The target was a DNA-binding protein from Actinomycetota, or possibly one domain of it, and the binder was a nanobody.

Target sequence: MQTEIVRSWLTYKEAEQLVGLSRTTLWKLIGSGELEHRRVGRAVRINRESLEAYMRGEPAGSGGNSNDIEG

Starting design: QVQLQESGGGLVQPGGSLRLSCSASGSTSSIFPMGWYRQALGKQRELVANIADGGTTIYIDSVKGRFTISRDNAKNMVYLQMNSLKPEDTAVYFCNALVDSDDEDVDMEDYWGQGTQVTVSS

Computed backbone of the complex, before any changes:
Amino acid sequence: MQTEIVRSWLTYKEAEQLVGLSRTTLWKLIGSGELEHRRVGRAVRINRESLEAYMRGEPAGSGGNSNDIEG
Amino acid sequence: QVQLQESGGGLVQPGGSLRLSCSASGSTSSIFPMGWYRQALGKQRELVANIADGGTTIYIDSVKGRFTISRDNAKNMVYLQMNSLKPEDTAVYFCNALVDSDDEDVDMEDYWGQGTQVTVSS
């Protein structure tokens, strides 16, 4: 349960900087349904948790999948 | 600022073909990603196909092998060749593009055409 934490919703710019994918790649992933997103007016916001799960090779079978604590 | 205009929609029989075209005007010298979405009556708009500025294509499963997206970068055109059409392909097809915005709150902006109706009737 998240008591005081709100889920992160990223601009394309923020998502690029977070994971190193290009805006074009992020756009395709949104369009194909592989990333959770929402639209706020003309702007798109990308769900950070969804993006990070994608980078881990969801389902999380990669060797880097551990608890969300440090490290 | 970018304006997108689709053409080529219409009524066809199952098994028929249509070729959709989308022209981008008001564009810069930049090449940007373009694609096609469709929206059937009562449904959410869904991706059909994208083509990246570098030419990489993606299709949804239901159209693979039947639809081909292509682009002419010199003319800022994107095309969708639709073969072996089925009644389930009936929808309004929208061209779209992803372009940098001057508005910091927007960041990147989707541009959309007005849509062209494709009807596949049995």

Nothing was measured at the bench: all structures and outcomes were computed predictions. The starting design had no reliable placement on the target. Each mutant was made from, and compared with, the best design so far, called the baseline. Numbering ran sequentially along each chain, and residues belong to the binder unless marked as the target's.

## Mutant 1

Outcome for N96->Y/D103->P/D107->T: binding likely looser than the baseline. These CDR3 mutations removed two negative charges and added an aromatic ring and a proline. Neither design had a dependable pose, so contacts could not explain the drop.

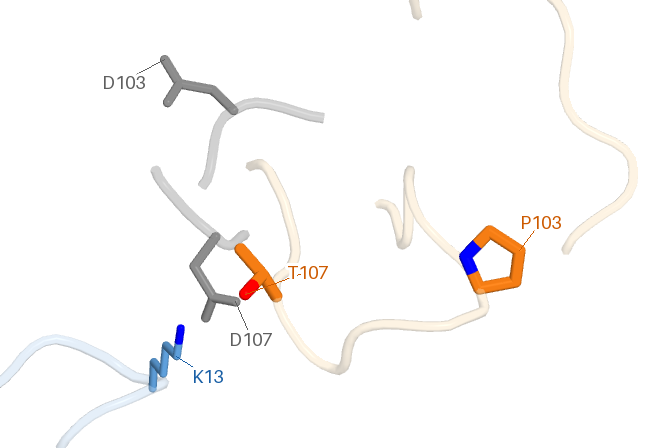
D107->T and D103->P near target K13, with the old binder laid onto the new pose (old side chains gray, new ones orange, target residues blue). Throughout, dashed lines are the polar contacts of just the one model drawn; the text goes by what most predictions agree on, which may be fewer bonds.

## Mutant 2

With N96->Y/D105->A, engagement with the target likely faded. The binder's position again stayed unresolved. Both mutants so far had introduced Y96 and removed acidic CDR3 side chains, and either feature could have been responsible.

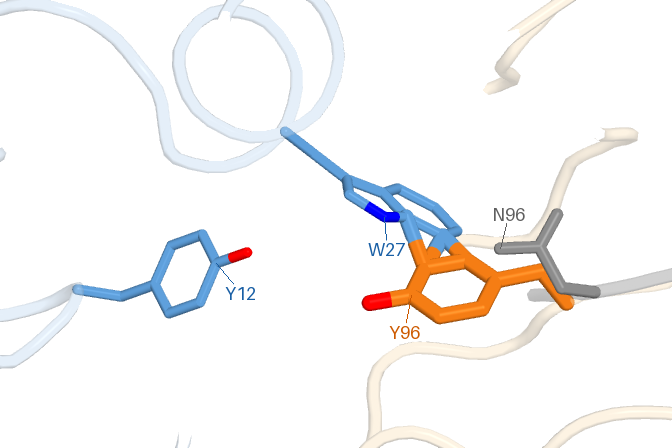
N96->Y with target Y12 and W27.

## Mutant 3

Placed in the baseline, N50->F/I58->H seemed inconsequential for predicted binding. Two ring-bearing side chains in CDR2 still gave no settled pose, and the starting design remained the baseline.

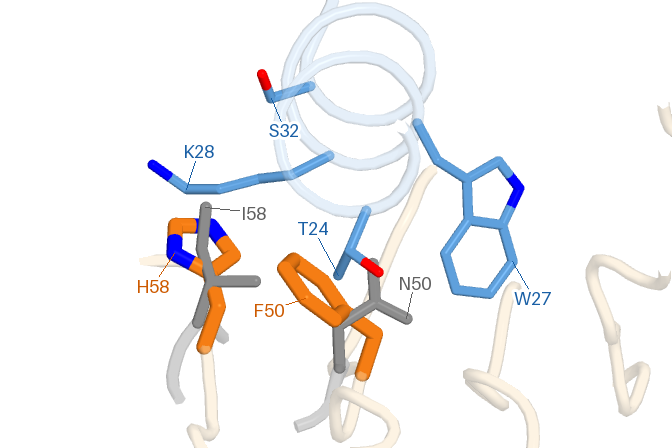
N50->F/I58->H with target T24, W27, K28 and S32.

## Mutant 4

For T56->D, predicted binding was stronger than that of the baseline. A credible pose emerged, with D56 in CDR2 resting against target K28 and forming a salt bridge to it. A carboxylate can pair with lysine as neutral threonine cannot, which may have helped locate CDR2 on this target helix. The mutant became the baseline.

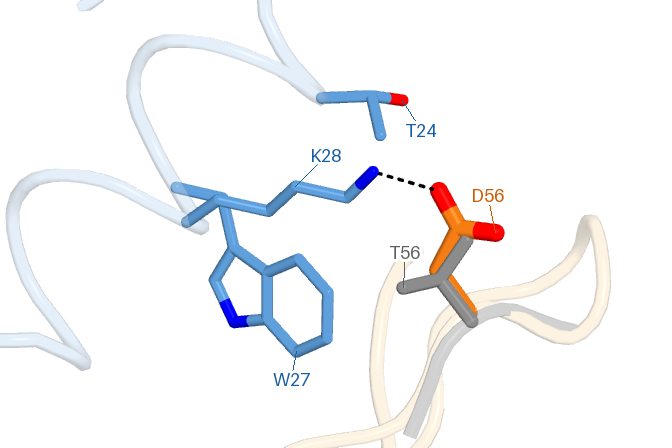
T56->D with target T24, W27 and K28, the old binder laid onto the new pose.

## Mutant 5

The F32->P/D107->E/D110->W mutant probably bound far less strongly, and its pose became uncertain. F32 in CDR1 had lain against target R23, T24 and W27. D107 had touched target T11 and hydrogen-bonded to the backbone of target Y12. D110 had made a salt bridge to target R39 and a backbone-to-backbone hydrogen bond with target R42. With all three sites altered, no single mutation could be blamed.

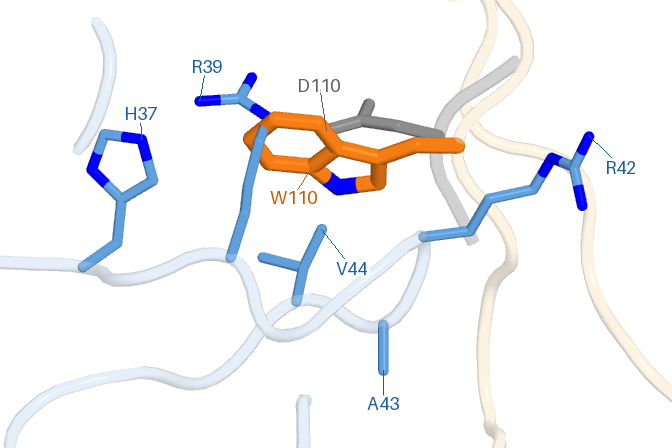
D110->W with target H37, R39, R42, A43 and V44, the mutant laid onto the earlier pose.

## Mutant 6

The predicted effect of T28->I/N50->S/T57->I on binding was favorable. S50 sat against target W27, as N50 had, while positions 28 and 57 made no persistent target contact before or after. The smaller serine may have fitted better beside the bulky indole, but the contacts did not explain the gain. All three mutations joined the baseline.

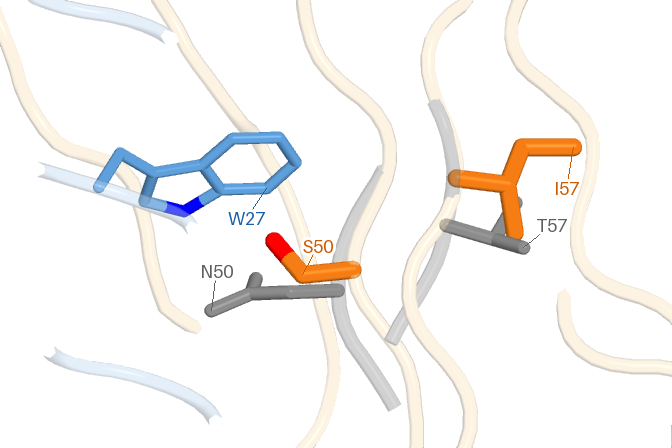
N50->S and T57->I with target W27.

## Mutant 7

Outcome for F32->Q/D110->Y: binding likely much looser than the baseline. No trustworthy pose remained. Glutamine removed the ring that had covered target R23, T24 and W27. Tyrosine removed the charge of D110, which had paired with target R39 while also touching target V44. Either loss could have accounted for the result.

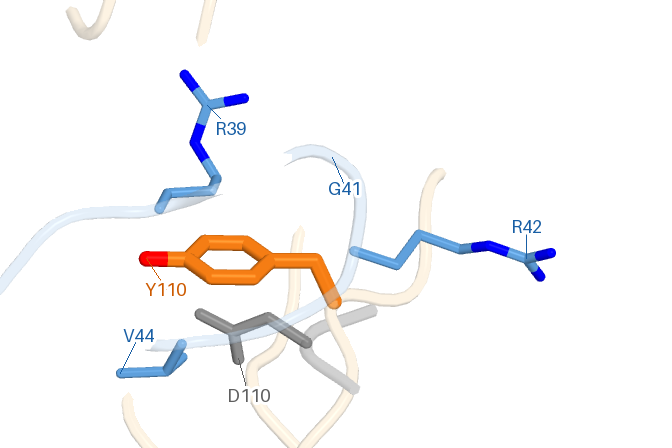
D110->Y with target R39, G41, R42 and V44.

## Mutant 8

With I51->T/E104->D/M108->F, engagement likely remained steady. Position 51 only grazed target W27 in either form. The shorter D104 lost the salt bridge from E104 to target K13. F108 kept contact with target Y12 and reached target R23, but lacked the backbone hydrogen bond between M108 and target V44. Nearby, F32 gained contact with target Y12 while L98 lost it. Gains and losses may have cancelled, and the baseline was kept.

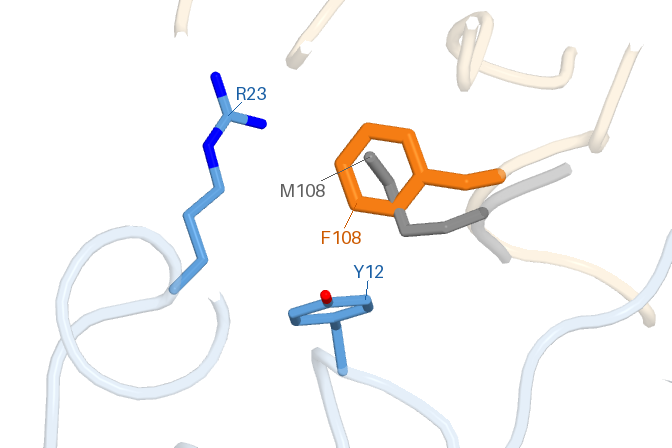
M108->F with target Y12 and R23.

## Mutant 9

I51->V seemed to make little difference to modelled binding. Valine, one carbon smaller, brushed target W27 as lightly as isoleucine had, suggesting a peripheral role for this side chain. It was not carried forward.

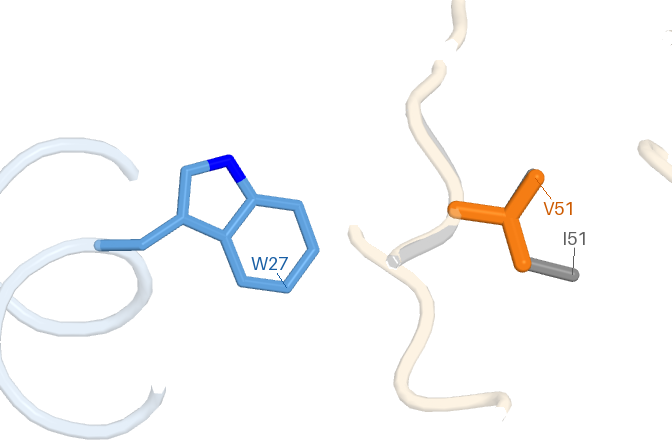
I51->V with target W27, the old binder laid onto the new pose.

## Mutant 10

For I58->T, computed binding was weaker than that of the baseline. I58 had leaned on target W27 and K28, whereas T58 only hydrogen-bonded to that lysine. The pose shifted: L98 reached target W27 and V106 reached target A43, but F32 lost target R23, T24 and W27. The new polar bond apparently could not replace hydrophobic packing along the helix.

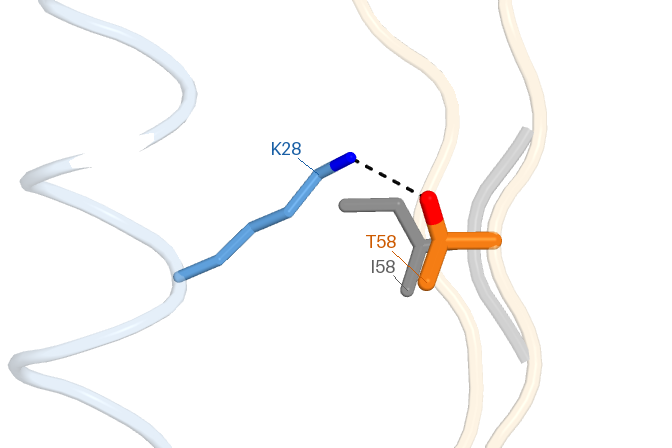
I58->T with target K28, the old binder laid onto the new pose.

## Mutant 11

The S50->R mutant probably bound much less strongly. S50 had been tucked against target W27, and with arginine the binder could no longer be placed reliably. The long, positive side chain may have crowded the indole or been repelled by a helix already carrying target R23 and K28.

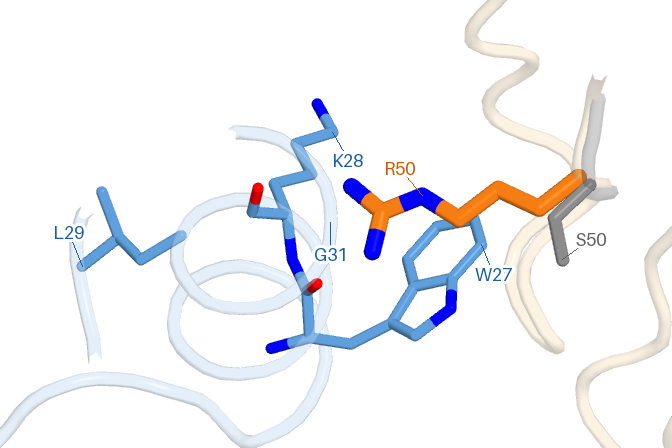
S50->R with target W27, K28, L29 and G31, the mutant laid onto the earlier pose.

## Mutant 12

The predicted effect of L98->F/D107->Y was severely detrimental, and the pose became unresolved. L98 had contacted target Y12 and V44, while D107 had met target T11 and Y12 and hydrogen-bonded to the latter's backbone. Larger rings may not have fitted here, or the aspartate's bond may have been missed. The two mutations were not tested separately.

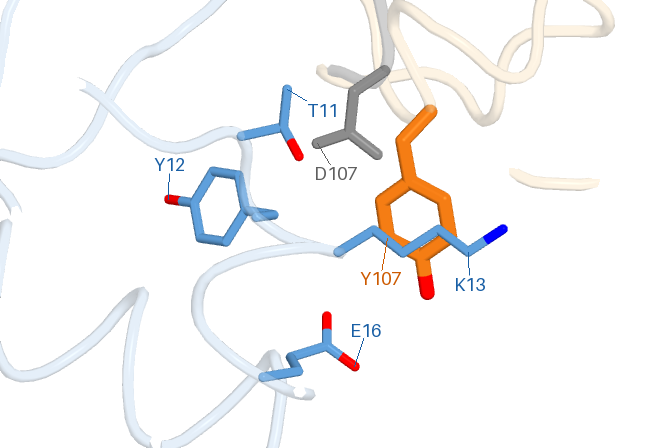
D107->Y with target T11, Y12, K13 and E16.

## Mutant 13

Outcome for E109->W: binding likely on par with the baseline. Both side chains lay against target R42, so that contact seemed not to need a negative charge. Among the neighboring adjustments, D107 gained a hydrogen bond to the backbone of target K13, and M108 lost its backbone bond with target V44. The baseline kept E109.

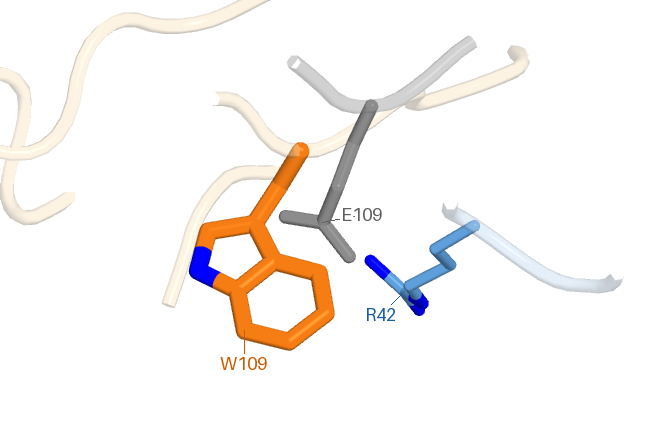
E109->W with target R42.

## Mutant 14

With L98->V, engagement likely weakened. Leucine had spanned target Y12 and V44, but valine made no lasting target contact. Both are hydrophobic, so the shorter reach of valine was a plausible cause.

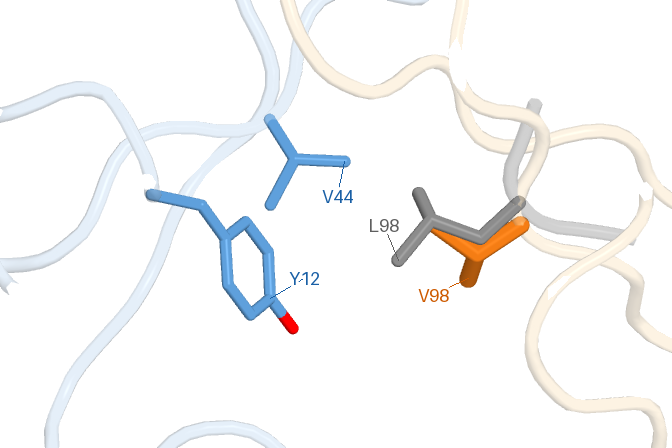
L98->V with target Y12 and V44.

## Mutant 15

Placed in the baseline, D56->N seemed highly unfavorable to predicted binding. D56 had rested on target T24 and K28, and the mutant had no dependable pose. Asparagine is nearly the same size but neutral, which pointed to negative charge as the useful feature beside this basic helix, even though the current baseline showed no salt bridge from D56.

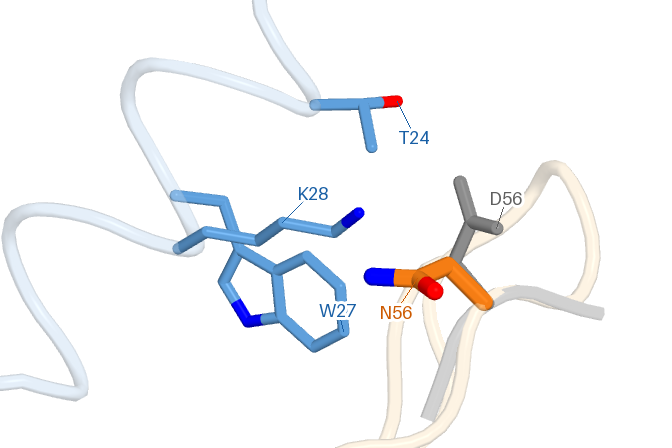
D56->N with target T24, W27 and K28, the mutant laid onto the earlier pose.

## Mutant 16

For F32->D/V106->Y, expected binding was far weaker than that of the baseline, and the placement became uncertain. Aspartate replaced the broad nonpolar face that had met target R23, T24 and W27. V106 had hydrogen-bonded to target R45 through its own backbone, which tyrosine could in principle still do. That made F32->D the likelier cause, though it was not isolated.

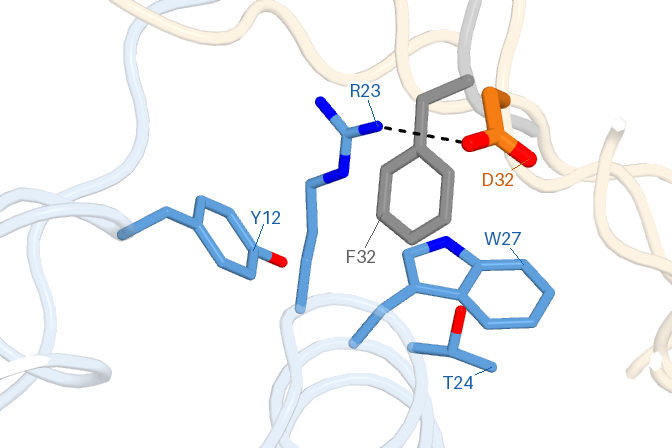
F32->D with target Y12, R23, T24 and W27.

## Mutant 17

The E104->P/M108->F mutant probably bound about as strongly as the baseline. Proline gave up the salt bridge to target K13, which again looked dispensable. F108 again met target Y12 and R23 without the backbone bond to target V44. New contacts from F32 to target Y12 and D110 to target R42 may have offset the losses, which included the salt bridge from D100 to target R23. Neither mutation was retained.

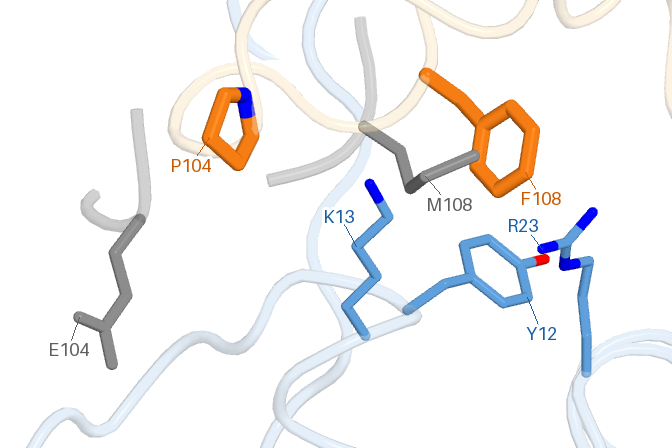
M108->F and E104->P with target Y12, K13 and R23.

## Mutant 18

The predicted effect of P33->A/D56->E on binding was strongly favorable. A33 touched target W27, as P33 had. E56 kept the negative charge and the contact with target T24, but lay against target W27 in place of K28. Its extra methylene may have suited the indole, or alanine may have relaxed the CDR1 backbone; neither could be credited alone. The gain came although D53 lost a salt bridge to target R23 and L98 lost contact with target Y12 and V44. Both mutations were kept.

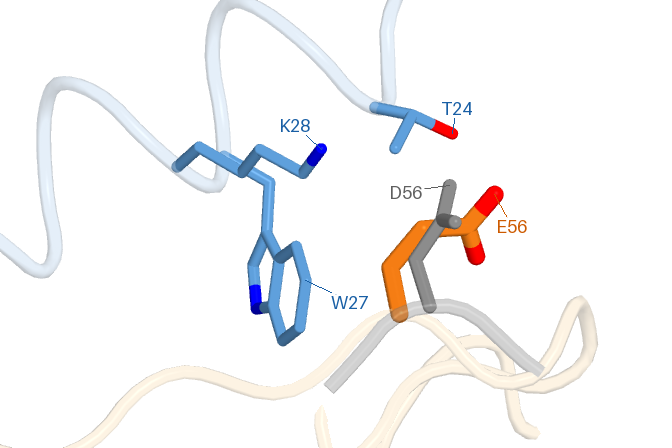
D56->E with target T24, W27 and K28.

## Final design

Mutant 18 was the best overall, with predicted binding far better than at the start. It carried T28->I/P33->A/N50->S/T56->E/T57->I, and its interface was modelled with confidence.

Final sequence: QVQLQESGGGLVQPGGSLRLSCSASGSISSIFAMGWYRQALGKQRELVASIADGGEIIYIDSVKGRFTISRDNAKNMVYLQMNSLKPEDTAVYFCNALVDSDDEDVDMEDYWGQGTQVTVSS

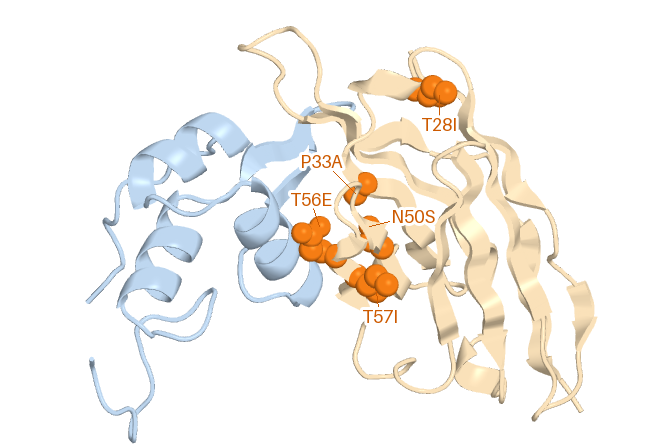
The final complex, with the target pale blue, the binder pale orange and side chains that differ from the start as orange spheres.

## What the predictions favored

On the helix around target W27, the predictions favored close packing with an acid alongside: aromatic F32, small A33, S50 and A52, hydrophobic I58, and aspartate or glutamate at 56. Single mutations supported the choices at 50, 56 and 58, whereas the case for F32 rested on its contacts and on combined mutations.

CDR3 carried most of the remaining interface. D100 and D110 formed salt bridges with target R23 and R39, respectively, and D107 bonded to the backbone of target Y12. The backbones of D105, V106, M108 and D110 hydrogen-bonded along the stretch containing target R42, V44 and R45. Framework Y37 and W112 also met target R39. Positions 51, 104, 108 and 109 tolerated the substitutions tried.

The predictions argued against a neutral residue at 56, arginine at 50 and threonine at 58. They also disfavored shortening L98, although its contacts were absent from the final design. Replacing F32 or D110, or putting aromatic rings at 98 and 107 together, was best avoided, since every such mutant showed a large loss in predicted binding.